The target is a LAGLIDADG homing endonuclease from Oscillospiraceae.

Target sequence: MMTAKINFITNNLLVDMTCRENELRSSLQNIGILIVPNMIYLDNRRTLQIQLNANDEVGEIVKTLINTERDTLGTVQRLCRSVYCLNAKHRAELIEMIENGEITTAAEGIEMAKRLREPVQMCR

Starting nanobody, numbered sequentially along the chain: QVQLVESGGGLVQAGDSLRLSCAASGRTSSILQMGWFRQAPGKERERVASISSIGDTTDYADSVKGRFTISRDNAKRTLYLQMNTLKPEDTAVYYCAAIDYRFDFYWGQGTQVTVSS

All structures and binding outcomes described here are computational predictions, not assay results.

## Design 1

Ser52Ala + Phe103Ile is predicted to impair binding relative to the starting nanobody. In that nanobody, Ser52 of CDR2 only grazes target Leu34, whereas Phe103 of CDR3 lies against a hydrophobic patch formed by target Phe8, Ile33, Ile35, Ile40 and Leu48. The shorter, branched isoleucine may cover this patch poorly, but the edited complex cannot be modelled reliably. The starting nanobody remains the current lead.

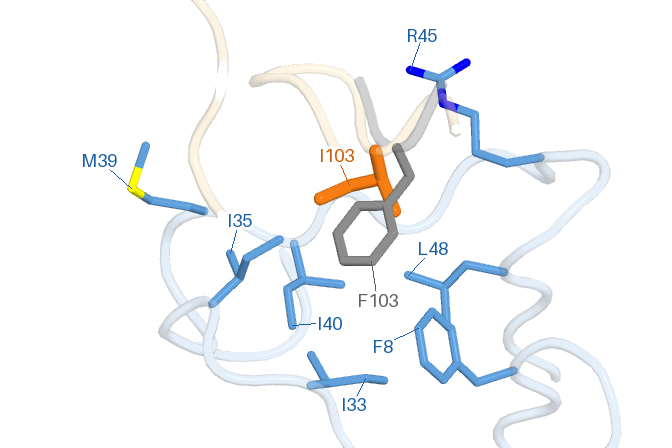
Phe103Ile near target Phe8, Ile33, Ile35, Ile40 and Leu48, with the old side chain in gray, the new one in orange and target residues in blue. Throughout, dashed lines are the polar contacts of just the one model drawn; the text counts only contacts that most of the models share.

## Design 2

With Leu32Ala + Asp59Glu, predicted binding is improved. In CDR1, Ala32 keeps the contact with target Ile35 but gives up Met39, which binder Tyr101 now touches. In CDR2, Glu59 packs against target Gln29, which the shorter aspartate scarcely reached. Binder Arg102 also no longer sits close to the like charge of target Arg45. Either edit could be responsible, and both are carried forward in the current lead.

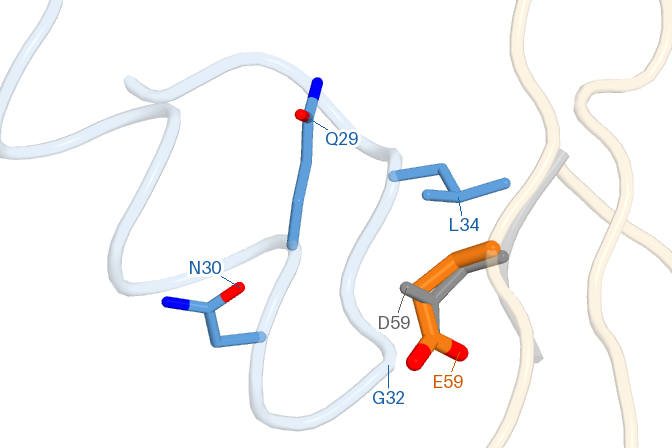
Asp59Glu beside target Gln29, Asn30, Gly32 and Leu34.

## Design 3

Ser52Asn + Phe103Trp is disfavored by the calculation. Asn52 gains contact with target Leu34, and Trp103 covers the same residues as phenylalanine. However, the backbone hydrogen bond from binder position 103 to target Thr47 disappears. The larger ring may displace the CDR3 backbone in this setting, although Asn52 could also carry a cost.

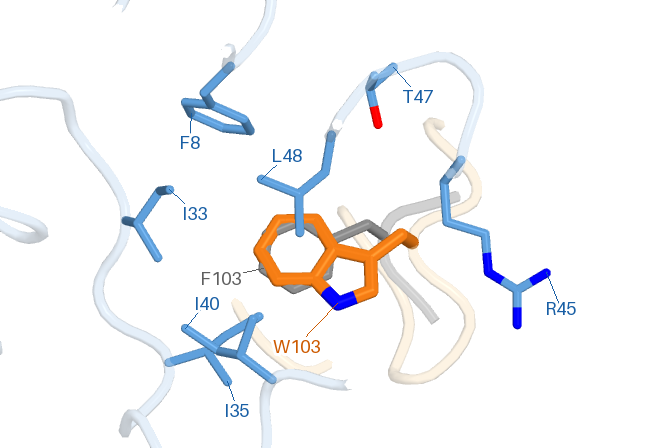
Phe103Trp among target Phe8, Ile33, Ile35, Ile40, Thr47 and Leu48.

## Design 4

Phe103Trp + Asp104Glu is predicted to weaken binding. Trp103 keeps the hydrophobic contacts but loses both the packing against target Arg45 and the backbone bond to Thr47. Neither acidic residue at binder position 104 makes a lasting contact. A new hydrogen bond from binder Gln33 to the backbone of target Ile35 apparently does not compensate.

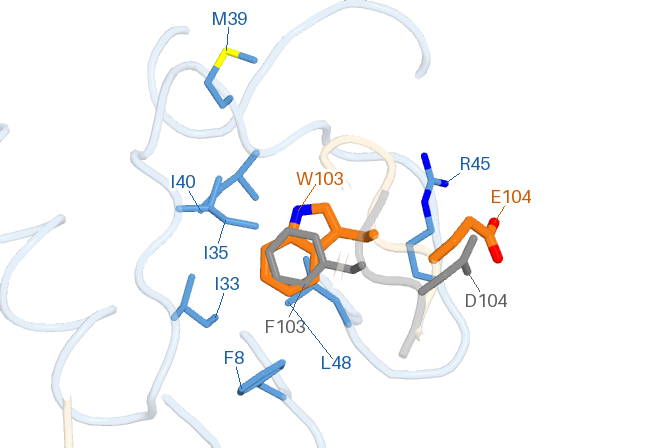
Phe103Trp + Asp104Glu with target Phe8, Ile33, Ile35, Ile40, Arg45 and Leu48.

## Design 5

For Ser52His + Phe103Leu, predicted binding is sharply reduced. The pair puts a bulky ring near target Leu34 and removes the aromatic ring from the hydrophobic patch. No dependable binding geometry emerges, so the loss cannot be traced to particular contacts.

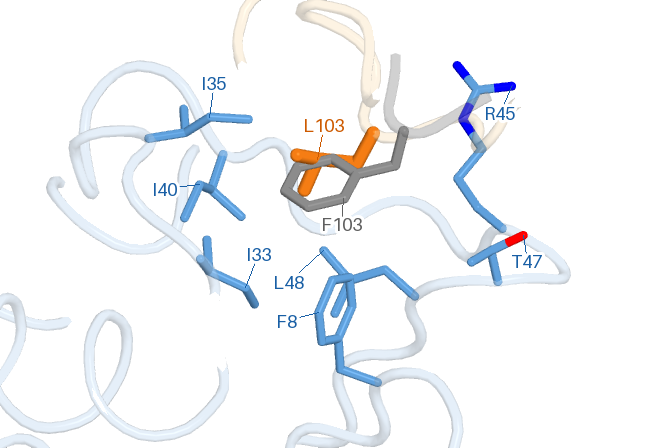
Phe103Leu near target Phe8, Ile33, Ile35, Ile40, Thr47 and Leu48.

## Design 6

The calculation strongly disfavors Arg102Gln + Phe103Leu. Gln102 makes a backbone hydrogen bond to target Arg45, which Arg102 only brushes in the current lead. Leu103, however, retains just target Arg45 and Leu48, losing Phe8, Ile33, Ile35, Ile40 and the bond to Thr47. Leaving so much of the patch uncovered probably outweighs the new bond.

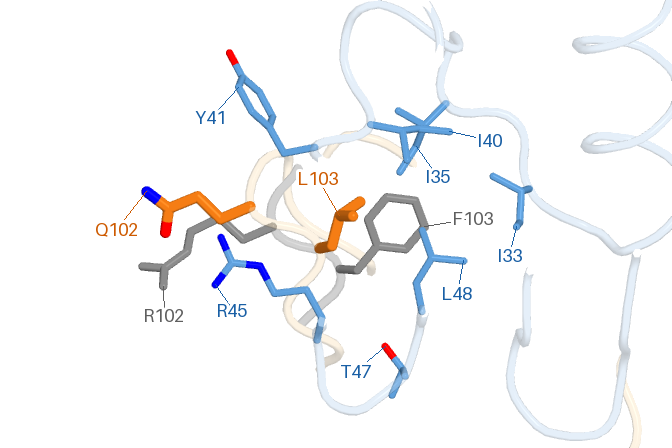
Arg102Gln + Phe103Leu with target Ile33, Ile35, Ile40, Arg45, Thr47 and Leu48.

## Design 7

Arg102Asp + Phe103Pro is predicted to impair binding severely. Aspartate might seem a good partner for target Arg45, but proline lacks both the reach of phenylalanine and a backbone NH, and it restricts the loop's shape. These remain possible causes only, since the model finds no convincing placement for the nanobody.

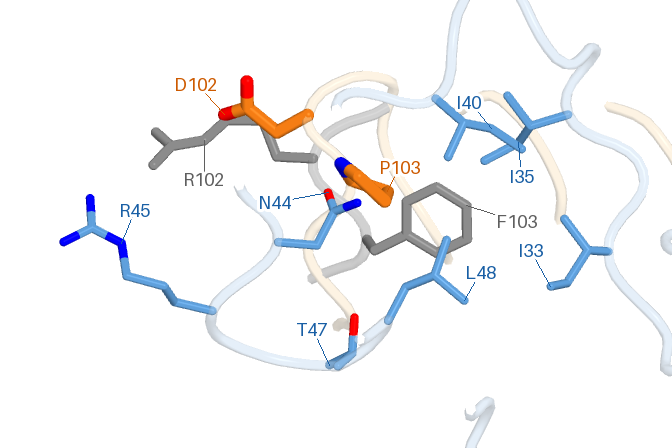
Arg102Asp + Phe103Pro near target Ile35, Ile40, Asn44, Arg45, Thr47 and Leu48.

## Design 8

Ser52Asn + Glu59Asp reduces predicted binding. Asn52 again touches target Leu34, but Asp59 falls back from Gln29. Binder Arg47 loses its hydrogen bond to the backbone of target Asn30, and binder Arg102 returns to the vicinity of the positive charge on target Arg45. This is consistent with the longer glutamate being useful, though an effect of Asn52 cannot be excluded.

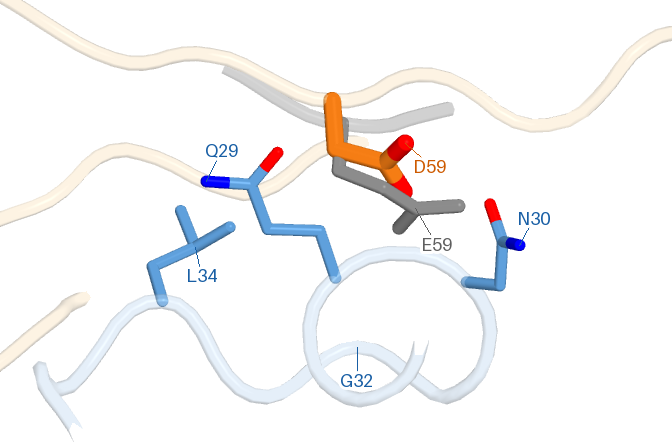
Glu59Asp beside target Gln29, Asn30, Gly32 and Leu34.

## Design 9

Tyr101Gln + Phe103Lys is predicted to weaken binding greatly. It removes the CDR3 rings that contact target Met39 and the hydrophobic patch. A lysine charge would likely be costly among nonpolar side chains and near target Arg45, but the modelled complex is too uncertain to confirm this.

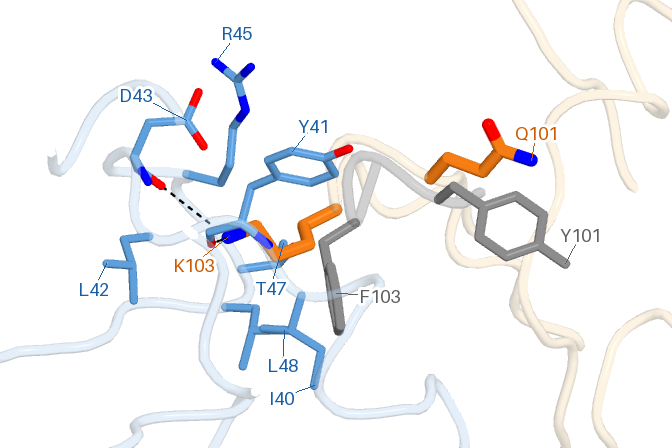
Tyr101Gln + Phe103Lys near target Ile40, Tyr41, Asp43, Arg45 and Leu48.

## Design 10

With Ala32Leu + Phe105Asn, predicted binding is reduced. Leu32 regains target Met39 as binder Tyr101 loses it. In CDR3, Phe105 lay against target Phe8, Ile9 and Thr47, whereas the small, polar Asn105 keeps only Thr47. Lost nonpolar contact is a plausible cause, even though binder Trp107 picks up Ile9, but restoring Leu32 may also contribute.

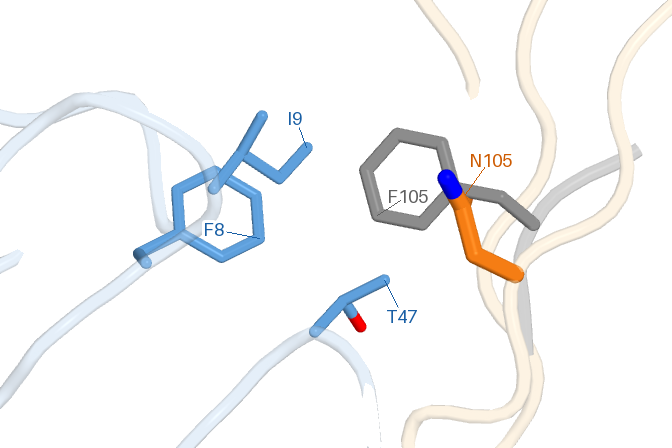
Phe105Asn beside target Phe8, Ile9 and Thr47.

## Design 11

Ser50Phe + Arg102Thr leaves predicted binding essentially unchanged. Phe50 in CDR2 adds target Gly32 to the existing contact with Leu34, while Thr102, like arginine, hardly meets target Arg45. Binder Asp104 forms a salt bridge with target Arg46. The added contacts bring no clear net gain, and the edits are not kept.

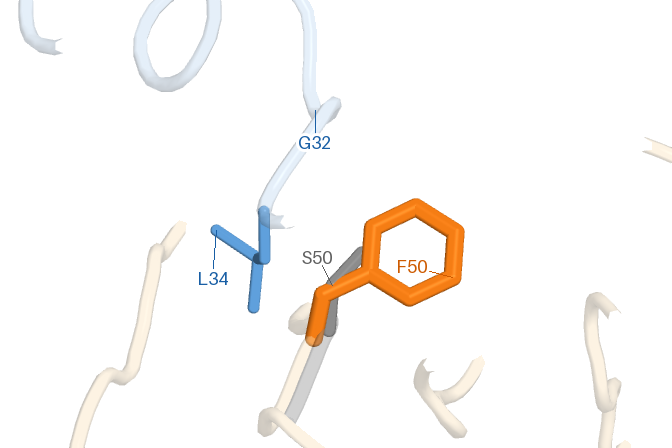
Ser50Phe beside target Gly32 and Leu34.

## Design 12

Asp104Glu + Phe105Leu is predicted to strengthen binding. Glu104, like aspartate, has no persistent partner on the target. Leu105 keeps target Ile9 and Thr47 but lets go of Phe8. The contacts do not explain the gain, although they suggest that a smaller hydrophobic side chain suffices at 105. Both edits join the current lead.

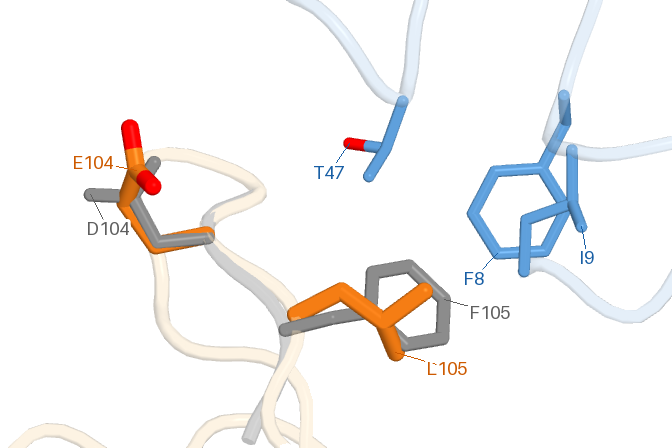
Asp104Glu + Phe105Leu with target Phe8, Ile9 and Thr47.

## Design 13

For Phe103Leu + Leu105Gln, predicted binding is about the same. Leu103 shifts, keeping target Ile33 and Ile40 and reaching Gln49 and Ile50, while losing its other contacts. Gln105 retains only target Ile9. Binder Glu104 now hydrogen-bonds to target Thr47, and binder Tyr101 pairs backbone to backbone with target Tyr41. This rearrangement may explain why Leu103 is tolerated here, unlike in designs 5 and 6. The current lead stands.

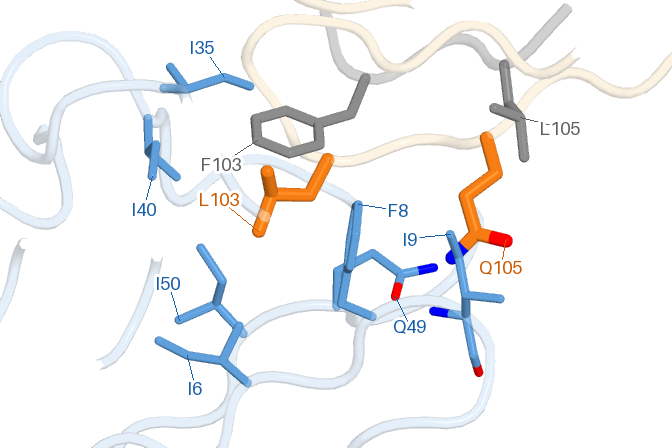
Phe103Leu + Leu105Gln with target Phe8, Ile9, Ile40, Gln49 and Ile50.

## Design 14

Phe103Trp + Glu104Gln is favored by the calculation. Trp103 leaves target Phe8, Ile33 and Arg45 and settles against Ile35, Ile40, Asn44, Thr47 and Leu48. It keeps the backbone bond to Thr47 and adds a hydrogen bond to the Met39 backbone, which a phenylalanine ring cannot donate. Gln104 only skims target Arg45 and Thr47. Elsewhere, binder Phe37 contacts target Phe8, and binder Ser50 bonds to the backbone of target Gly32.

In designs 3 and 4, tryptophan lost the Thr47 bond. Its different fit here may depend on the neighboring Gln104, Leu105 or both, so it cannot take the credit alone. This design becomes the current lead.

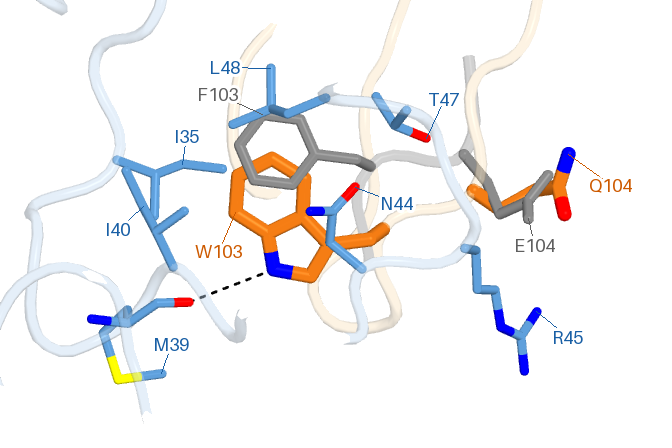
Phe103Trp + Glu104Gln with target Ile35, Met39, Ile40, Asn44, Thr47 and Leu48.

## Design 15

Ser50Thr + Leu105Gln is predicted to impair binding. Thr50 still touches target Gly32 but loses serine's hydrogen bond to that backbone, along with the Leu34 contact. Gln105 packs against and hydrogen-bonds to target Thr47, which Leu105 only grazes in the current lead. The losses at position 50 offer the more visible explanation, though the edits are not tested separately. Neither is kept.

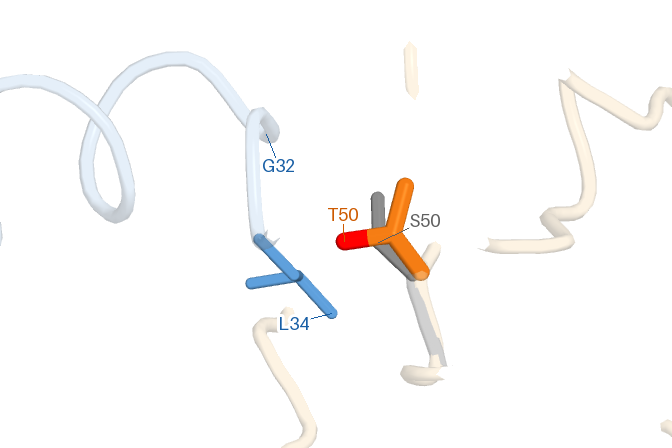
Ser50Thr beside target Gly32 and Leu34.

## What the predictions favor

Design 14 is the best overall, carrying Leu32Ala + Asp59Glu + Phe103Trp + Asp104Gln + Phe105Leu relative to the start. Its predicted binding is greatly improved, and its interface is modelled with moderate confidence.

Final sequence: QVQLVESGGGLVQAGDSLRLSCAASGRTSSIAQMGWFRQAPGKERERVASISSIGDTTEYADSVKGRFTISRDNAKRTLYLQMNTLKPEDTAVYYCAAIDYRWQLYWGQGTQVTVSS

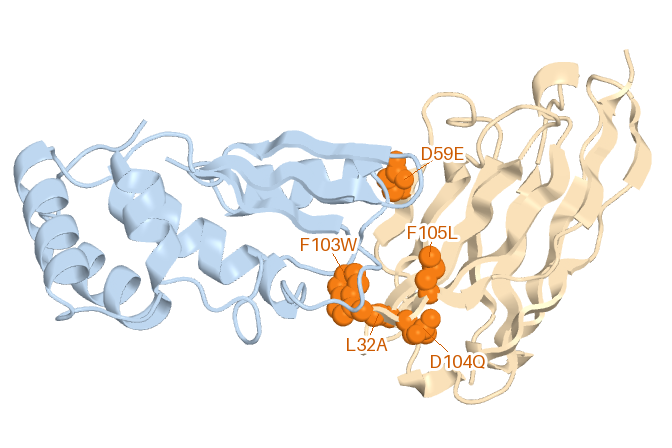
The final complex, with the target in pale blue, the binder in pale orange and side chains that differ from the start as orange spheres.

The predictions favor a large hydrophobic side chain at binder position 103, covering target Ile35, Ile40 and Leu48 while its backbone bonds to Thr47. Phenylalanine serves, and tryptophan is favored only in the design with Gln104 and Leu105. Leucine is tolerated only in a rearranged interface, and designs with isoleucine, proline or lysine here are disfavored.

Along the target loop from Gly32 to Ile35, the favored design supplies hydrogen bonds to the backbone through binder Gln33 and Ser50, with a small Ala32 against target Ile35. Nearby, binder Arg47 bonds to the backbone of target Asn30, and binder Glu59 has the length to reach Gln29. Target Phe8 and Ile9 take nonpolar partners, supplied by binder Phe37, Ile99 and Trp107. Leucine suffices at binder position 105, and 104 needs no charge.

Because all edits come in pairs, these preferences are inferences. The calculations argue against replacing binder Ser52, putting threonine at 50, or accepting a new polar contact at the cost of exposing the hydrophobic patch beneath position 103.